Changes to a minibinder against a NurA domain-containing protein

Target, NurA domain-containing protein: MVYWKLPPRIKVLEALGCIADGRIKFLSDNEARVVGSDGTRTYRVVWDGKLGISSNDNGSLYKGYLGYPSIAFLMLKGILPFDEKLASALKGVPWRELNEKFRSYAATENYIRELLAEKGVSWVYVEAFVEKVLSEIKRLKPYRLG

Starting binder: RLSDEEYDDIVDVFRLDDPGFPNALKNPRAYRRFRRRVVRLADELAERFGGRFDREVFIARAFAEARALA

Folding the sequences together gives this model.
Amino acid sequence: MVYWKLPPRIKVLEALGCIADGRIKFLSDNEARVVGSDGTRTYRVVWDGKLGISSNDNGSLYKGYLGYPSIAFLMLKGILPFDEKLASALKGVPWRELNEKFRSYAATENYIRELLAEKGVSWVYVEAFVEKVLSEIKRLKPYRLG
Amino acid sequence: RLSDEEYDDIVDVFRLDDPGFPNALKNPRAYRRFRRRVVRLADELAERFGGRFDREVFIARAFAEARALA
Repeated sequence: MVYWKLPPRIKVLEALGCIADGRIKFLSDNEARVVGSDGTRTYRVVWDGKLGISSNDNGSLYKGYLGYPSIAFLMLKGILPFDEKLASALKGVPWRELNEKFRSYAATENYIRELLAEKGVSWVYVEAFVEKVLSEIKRLKPYRLG
Repeated sequence: RLSDEEYDDIVDVFRLDDPGFPNALKNPRAYRRFRRRVVRLADELAERFGGRFDREVFIARAFAEARALA
């Protein structure tokens, strides 16, 4: 079995935004299409009904970590924690544009921190939620299909 | 240092997923299970937040919230 590496923290937030934007669409119980935040790319998620999952996003293909399309899929299946209020606050975030502009996940994260503060969302709440999701990924050990 | 409100935020995040939370005070087995979860979580959060995080304060607030809901 080939297990996915823990993703960068920002990818948990990208998954919440993906769900809040309505960018993940199920094709069946075991398959979904995910549209990137700028609408220019699509990803396909395939799931074995257990902990086997694969997606063709760059993180999954080239970095070997559980990418945000797979995280979003598992959140919607109830396997990973999901927070609707936090997801709603992340609606419309242009993740690709921000990541390309700042060229740093840390800098993008600082931008999101300020955005959420303006919406009354505590950054400690966000950090705790991200840790909750990463802890579950570490415990469950989702694996690559194939 | 985290504020009292920030500790409450953390407790709120994790309480949403703990279906045994309301039973912790009335059942010794549920109490031990809840306490193990809180301690494990406190260790993980201490790792994440570093010196800003006081695990004893967090544990105390988690049980205070459980008591308030009982």

All structures and binding effects here are model predictions, and experiments might show otherwise.

Round 1 assessed p.Asp9Ala; the predicted effect was inconsequential. Asp9, in the binder's first helix, had hydrogen-bonded to target Ser122 and rested against target Tyr125. Alanine kept only the tyrosine contact, suggesting that the hydrogen bond contributed little. The starting design remained the incumbent.

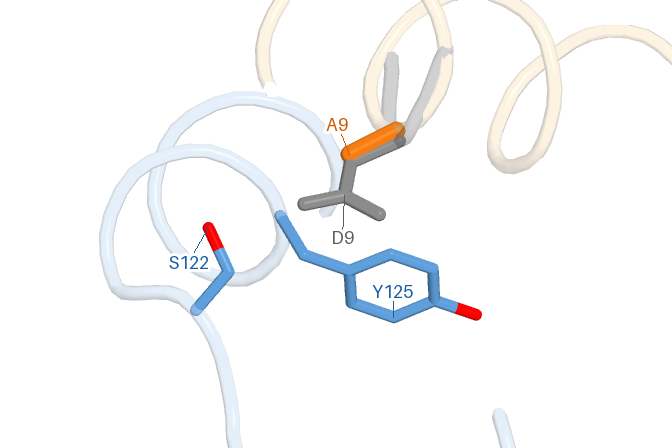
Binder p.Asp9Ala beside target Ser122 and Tyr125, with the old side chain gray, the new one orange and target residues blue. Here and below, any dashes link polar atoms that lie close in one sampled model; some don't hold up in repeat predictions, and the text doesn't count them.

In round 2, the sequence containing p.Glu6Tyr was predicted to bind more loosely and was dropped. Glu6 of the first helix had lain against target Val124, whereas the variant could not be placed reliably. Either the bulky ring or the loss of negative charge may have been responsible.

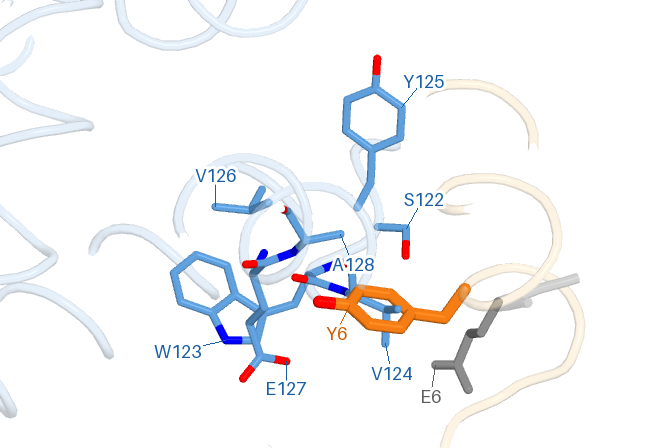
Binder p.Glu6Tyr laid onto the earlier pose, with target residues Ser122 through Ala128.

Compared with the incumbent, the round 3 binder carrying p.Arg52Asn showed a loss of predicted affinity. Arg52, in a binder loop, had formed a salt bridge with target Glu127, which a short, neutral asparagine cannot do. No dependable binding arrangement emerged, perhaps because this design relied on that attraction. Arginine stayed.

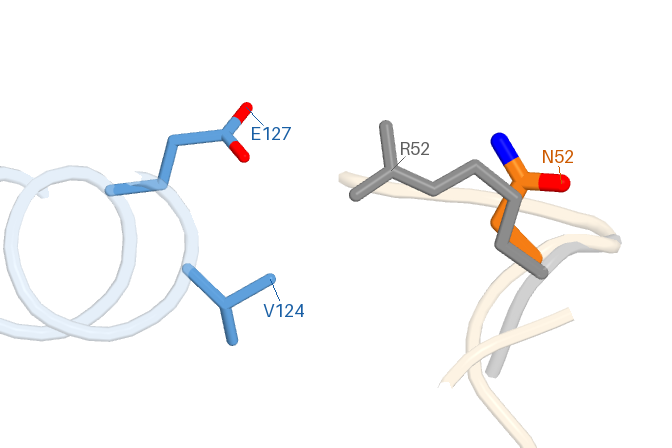
Binder p.Arg52Asn laid onto the earlier pose, near target Val124 and Glu127.

With p.Phe14Asp/p.Asp17Gln in round 4, the complex was expected to form less readily. In the first helix, Phe14 had packed against target Ala128 and Lys132, while Asp17 had no consistent partner. The variant's placement was uncertain. Trading an aromatic surface for a small charged group was a plausible cost, but neither change was tested alone, and both were discarded.

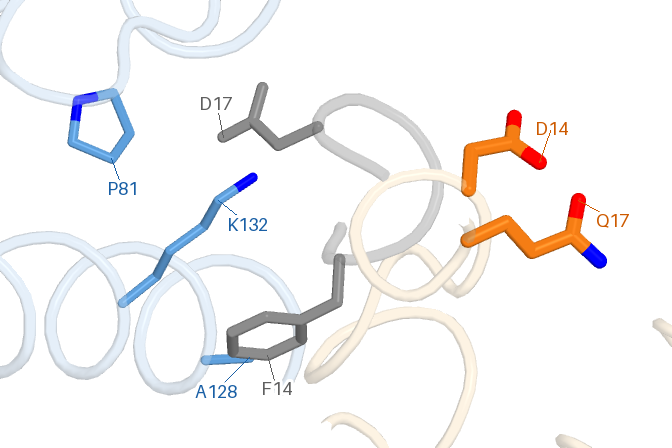
Binder p.Phe14Asp/p.Asp17Gln overlaid on the earlier pose, with target Pro81, Ala128 and Lys132.

Round 5 assessed p.Glu6Asp/p.Asp17Glu; the computed verdict was detrimental. Both changes preserved charge, shortening the side chain that touched target Val124 and lengthening one that had no lasting contact. Even so, the model found no convincing fit, and the incumbent stood.

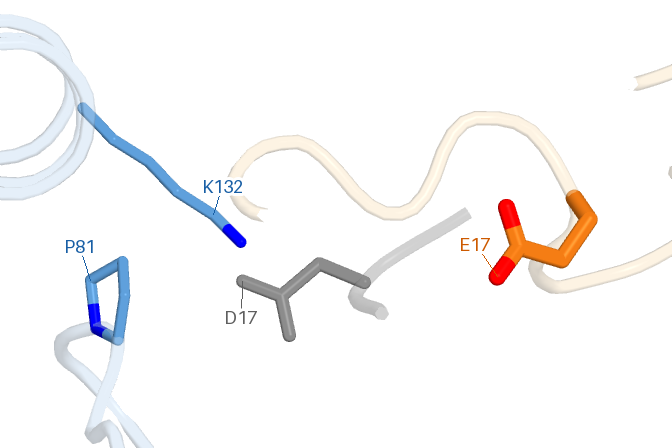
Binder p.Asp17Glu overlaid on the earlier pose, near target Pro81 and Lys132.

In round 6, the sequence containing only p.Glu6Asp bound about as tightly in the model and was not adopted. The shorter acid still reached target Val124. This suggested that the previous loss came from glutamate at binder position 17, alone or in combination.

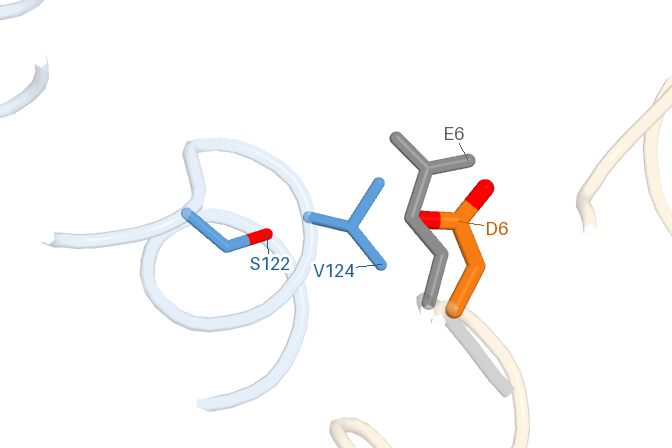
Binder p.Glu6Asp beside target Ser122 and Val124.

Against the incumbent, the round 7 binder carrying p.Val13Ile lost predicted affinity. Val13 of the first helix had nestled among target Tyr125, Ala128 and Phe129, with a backbone hydrogen bond to target Lys132. Isoleucine left the binding geometry unresolved. Since it is similarly hydrophobic but one carbon larger, the site may have had little spare room. Valine was retained.

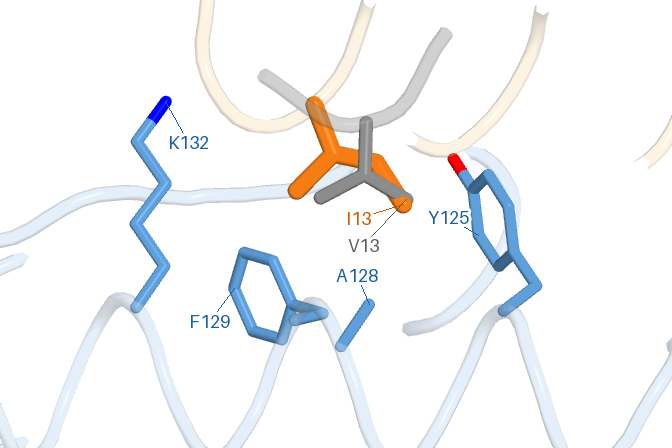
Binder p.Val13Ile among target Tyr125, Ala128, Phe129 and Lys132.

When the binder underwent p.Leu41Phe in round 8, its complex was predicted to form far more readily. Leu41, in the second helix, had made no stable contact, but phenylalanine reached target Ala128, Glu131 and Lys132. The ring probably filled space over the alanine and the nonpolar stems of the two charged residues. Binder Val13 now packed against target Lys132, binder Phe14 exchanged its packing there for a backbone hydrogen bond, and binder Leu16 met target Asp83. The bridge from binder Arg52 to target Glu127 disappeared, so it was apparently dispensable in this setting. This variant became the incumbent.

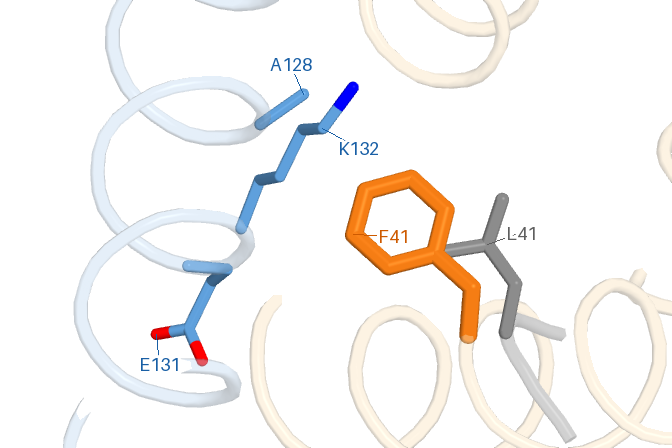
Binder p.Leu41Phe with target Ala128, Glu131 and Lys132.

Round 9 assessed p.Leu45His; the prediction was strongly detrimental, and leucine stayed. One helical turn beyond Phe41, binder Leu45 had covered target Ala128 and Glu131. The histidine variant had no trustworthy placement, possibly because a polar ring was a poor match for this nonpolar packing.

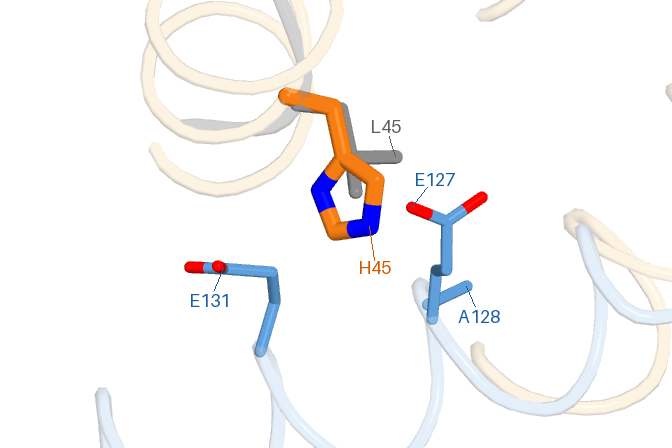
Binder p.Leu45His laid onto the earlier pose, with target Glu127, Ala128 and Glu131.

In round 10, the sequence containing p.Asp9Phe/p.Asp17Ile was modelled as binding far more loosely and was set aside. Binder Asp9 had engaged target Ser122 and Tyr125, while binder Asp17 only grazed target Phe82. With both acids replaced by hydrophobic residues, no clear pose emerged. Alanine had been tolerated at position 9, so the lost hydrogen bond seemed an insufficient explanation, but neither change could be singled out.

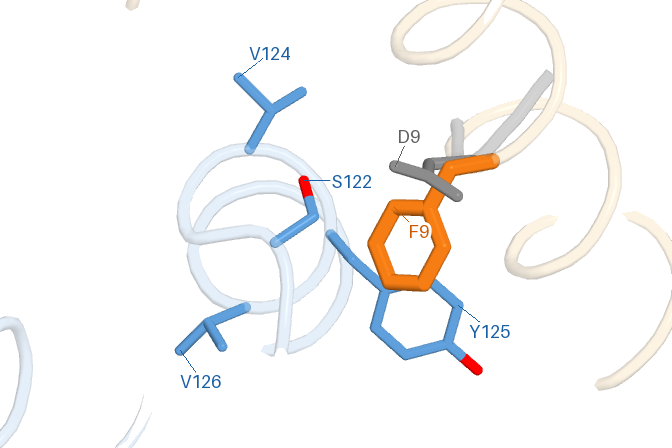
Binder p.Asp9Phe laid onto the earlier pose, near target Ser122, Val124, Tyr125 and Val126.

Relative to the incumbent, the round 11 binder carrying p.Phe49Leu showed a large loss of computed affinity. Phe49 of the second helix had lain across target Val124 and Glu127. The leucine variant could not be positioned with confidence, suggesting that the ring's breadth mattered beyond simple hydrophobicity. Phenylalanine was kept.

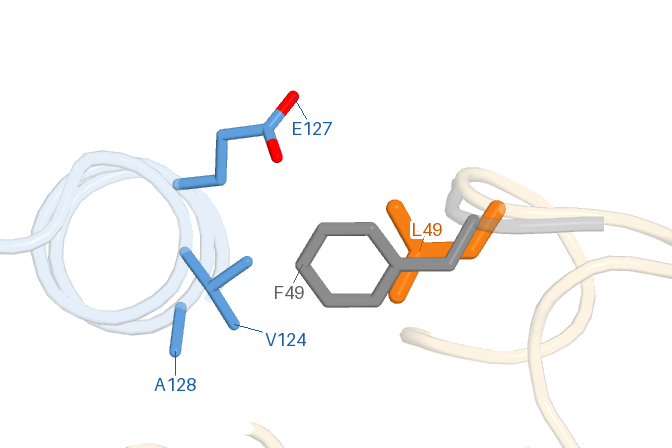
Binder p.Phe49Leu with target Val124, Glu127 and Ala128.

With p.Asp17Asn in round 12, the complex was expected to form more readily. Where aspartate had merely brushed target Phe82, asparagine settled against target Pro81 and Lys132. A neutral amide of the same size may have been easier to bury beside this target loop. Salt bridges appeared from binder Glu44 to target Lys138 and from binder Arg48 to target Glu109. Binder Val13 and Phe14 lost their backbone hydrogen bonds to target Lys132, and Val13 its packing there. The change was carried forward.

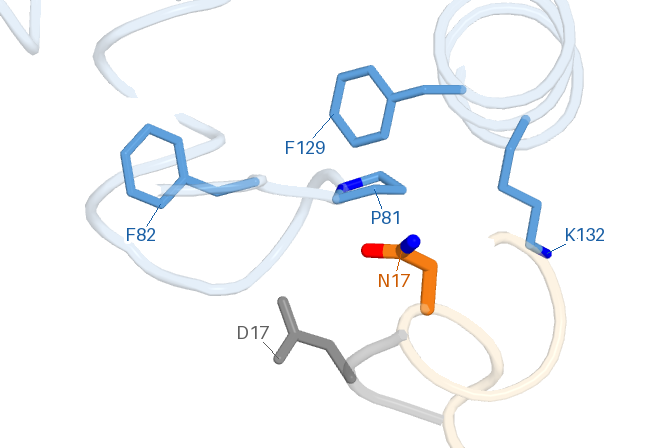
Binder p.Asp17Asn with target Pro81, Phe82, Phe129 and Lys132.

Round 13 assessed p.Phe41Met; the modelled effect was severely detrimental, and the incumbent held. The binder's ring had pressed against target Glu131 and Lys132, while methionine gave no reliable arrangement. With leucine also inferior here, the position appeared to prefer a broad, rigid aromatic side chain.

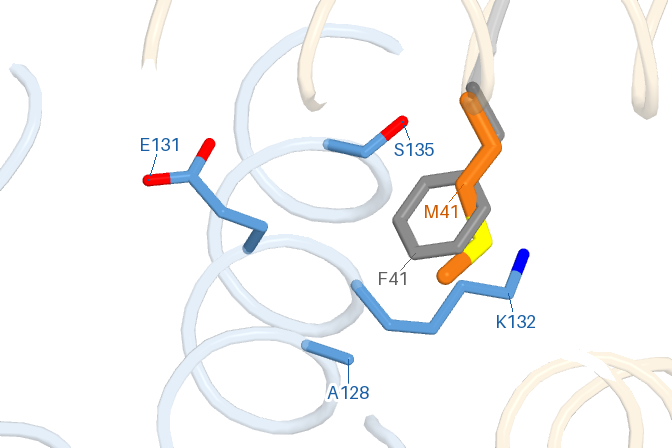
Binder p.Phe41Met overlaid on the earlier pose, with target Ala128, Glu131, Lys132 and Ser135.

In round 14, the sequence containing p.Glu6Arg/p.Val13Glu was predicted to bind more loosely, and in a different pose. Binder residue 6 left target Val124 and hydrogen-bonded to Tyr62. Binder residue 13 left target Tyr125, Ala128 and Phe129 for Asn58, Gly59, Lys63, Tyr65 and Tyr105, hydrogen-bonding to the last two. Glutamate would plausibly be unwelcome in valine's hydrophobic site, but this round could not separate the two changes. Neither was kept.

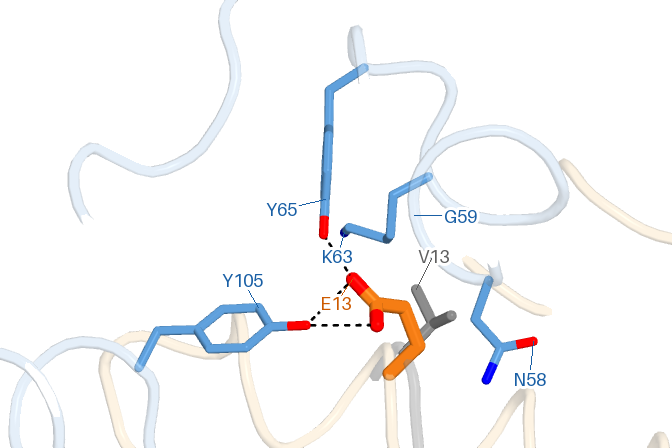
Binder p.Val13Glu with the old binder laid onto the new pose, among target Asn58, Gly59, Lys63, Tyr65 and Tyr105.

Compared with the incumbent, the round 15 binder carrying p.Glu6Arg alone showed a large loss of predicted affinity and was rejected. The pose shifted again, taking binder residue 6 from target Val124 to the like-charged target Arg41. This change was therefore enough to displace the binder, and Glu13 may have softened the previous loss through its alternative contacts.

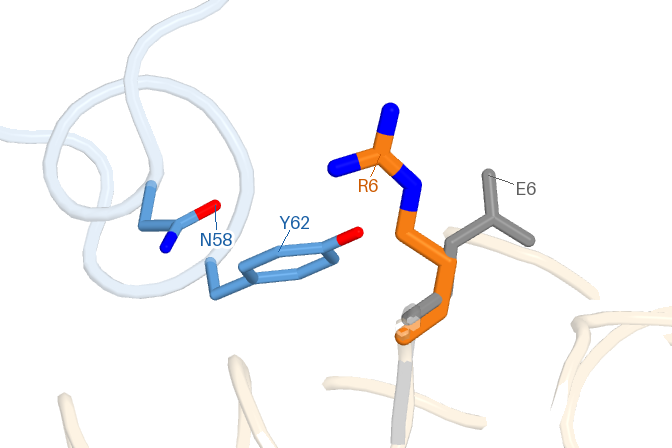
Binder p.Glu6Arg with the old binder laid onto the new pose, near target Asn58 and Tyr62.

When the binder underwent p.Pro22Arg/p.Val39Arg in round 16, its complex was predicted to form more readily. Neither loop position 22 nor second-helix position 39 held a persistent target contact before or after, although binder Arg40 newly leaned on target Arg139. The contacts did not really explain the gain, which might have reflected altered charge or conformation. Both changes entered the incumbent, with their separate contributions unknown.

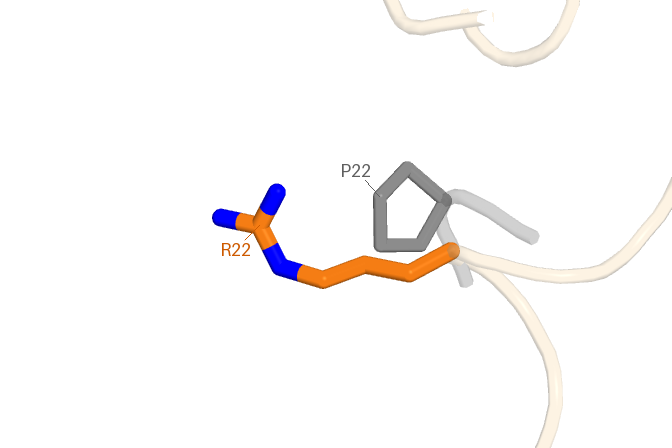
Binder p.Pro22Arg, with no target residue close enough to be drawn.

Round 17 assessed p.Glu6Asp on this incumbent; the computed verdict was inconsequential, and glutamate stayed. Aspartate maintained the contact with target Val124. A salt bridge between binder Asp18 and target Lys132 was lost at no evident cost.

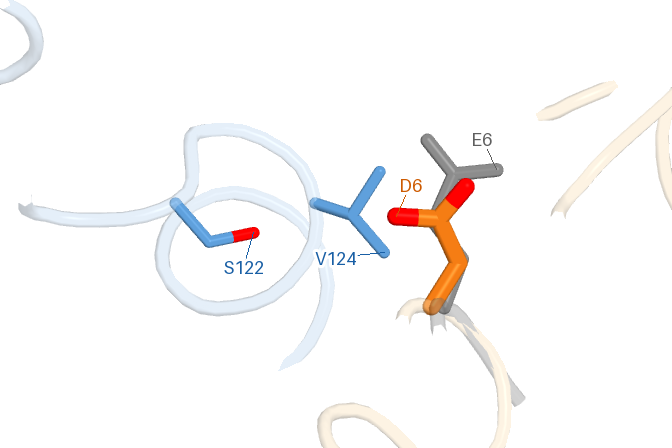
Binder p.Glu6Asp next to target Ser122 and Val124.

In round 18, the sequence containing p.Asp18Trp/p.Glu44Asp bound more loosely in the model and was dropped. Binder loop residue Asp18 had paired with target Lys132 while sitting near the like-charged target Glu136; tryptophan found no regular partner. In the second helix, Asp44 preserved the hydrogen bond to target Ser135 and the bridge to target Lys138, but lost glutamate's packing against the serine. Binder Arg40 left target Arg139, and binder Arg37 came near the positive target residues Lys132 and Arg139. Reduced packing and added repulsion may both have contributed, though neither change was isolated.

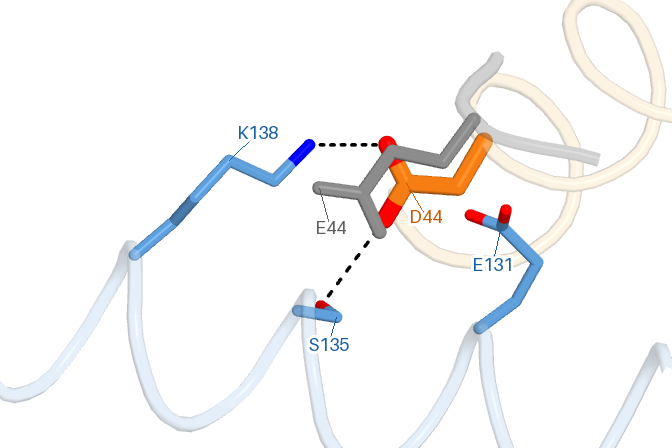
Binder p.Glu44Asp with target Glu131, Ser135 and Lys138.

Against the incumbent, the round 19 binder carrying p.Glu44Arg/p.Leu45Met showed a steep fall in predicted affinity and was not retained. Binder residue 44 abandoned target Ser135 and Lys138 for a salt bridge with Glu131, while Met45 kept leucine's contacts with target Ala128 and Glu131. Binder Glu6 and Asp9 lost their target contacts, and binder Leu2, Asp18 and Pro19 gained packing against target Val124, Lys132 and Glu136, respectively. The charge reversal may have disturbed the wider interface, but a role for methionine could not be excluded.

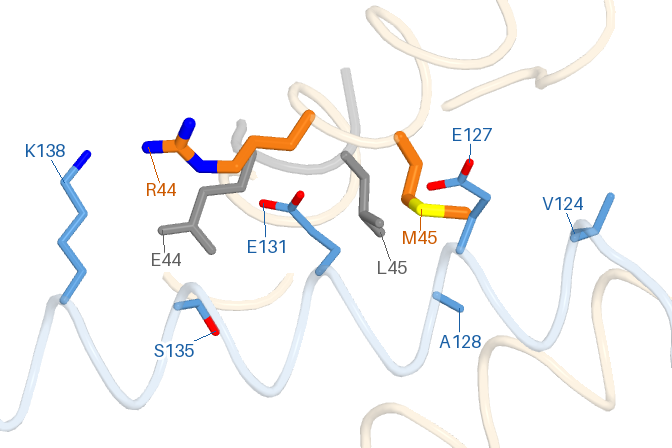
Binder p.Glu44Arg/p.Leu45Met with target residues including Ala128, Glu131, Ser135 and Lys138.

The best design overall carried p.Asp17Asn/p.Pro22Arg/p.Val39Arg/p.Leu41Phe. It was predicted to bind far better than the start, with a confidently modelled interface.

Final binder: RLSDEEYDDIVDVFRLNDPGFRNALKNPRAYRRFRRRVRRFADELAERFGGRFDREVFIARAFAEARALA

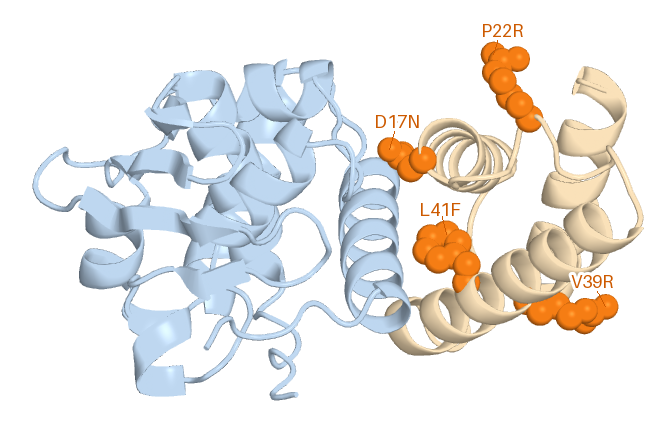
The whole final complex, with the target pale blue, the binder pale orange and side chains that differ from the start as orange spheres.

The predictions favored a binder that laid nonpolar side chains from two helices along the target helix from Val124 to Lys132. Binder Ile10, Val13, Phe14, Phe41, Leu45 and Phe49 formed this core. Shape appeared to matter: phenylalanine was preferred to the aliphatic residues tried at 41 and 49, valine to isoleucine at 13, and leucine to histidine at 45.

Around the core, the predictions favored a small neutral amide at binder position 17 beside target Pro81, and either acid at position 6. The best design also kept Glu44 facing target Ser135 and Lys138, and Arg48 bridging target Glu109 and Glu127. Arginines at binder positions 22 and 39 helped as a pair, for unclear reasons. The model argued against tyrosine or arginine at 6 and, in the starting design, asparagine at 52. Acids at 13 or 14 and arginine at 44 also warranted caution, although they were tried only alongside other changes.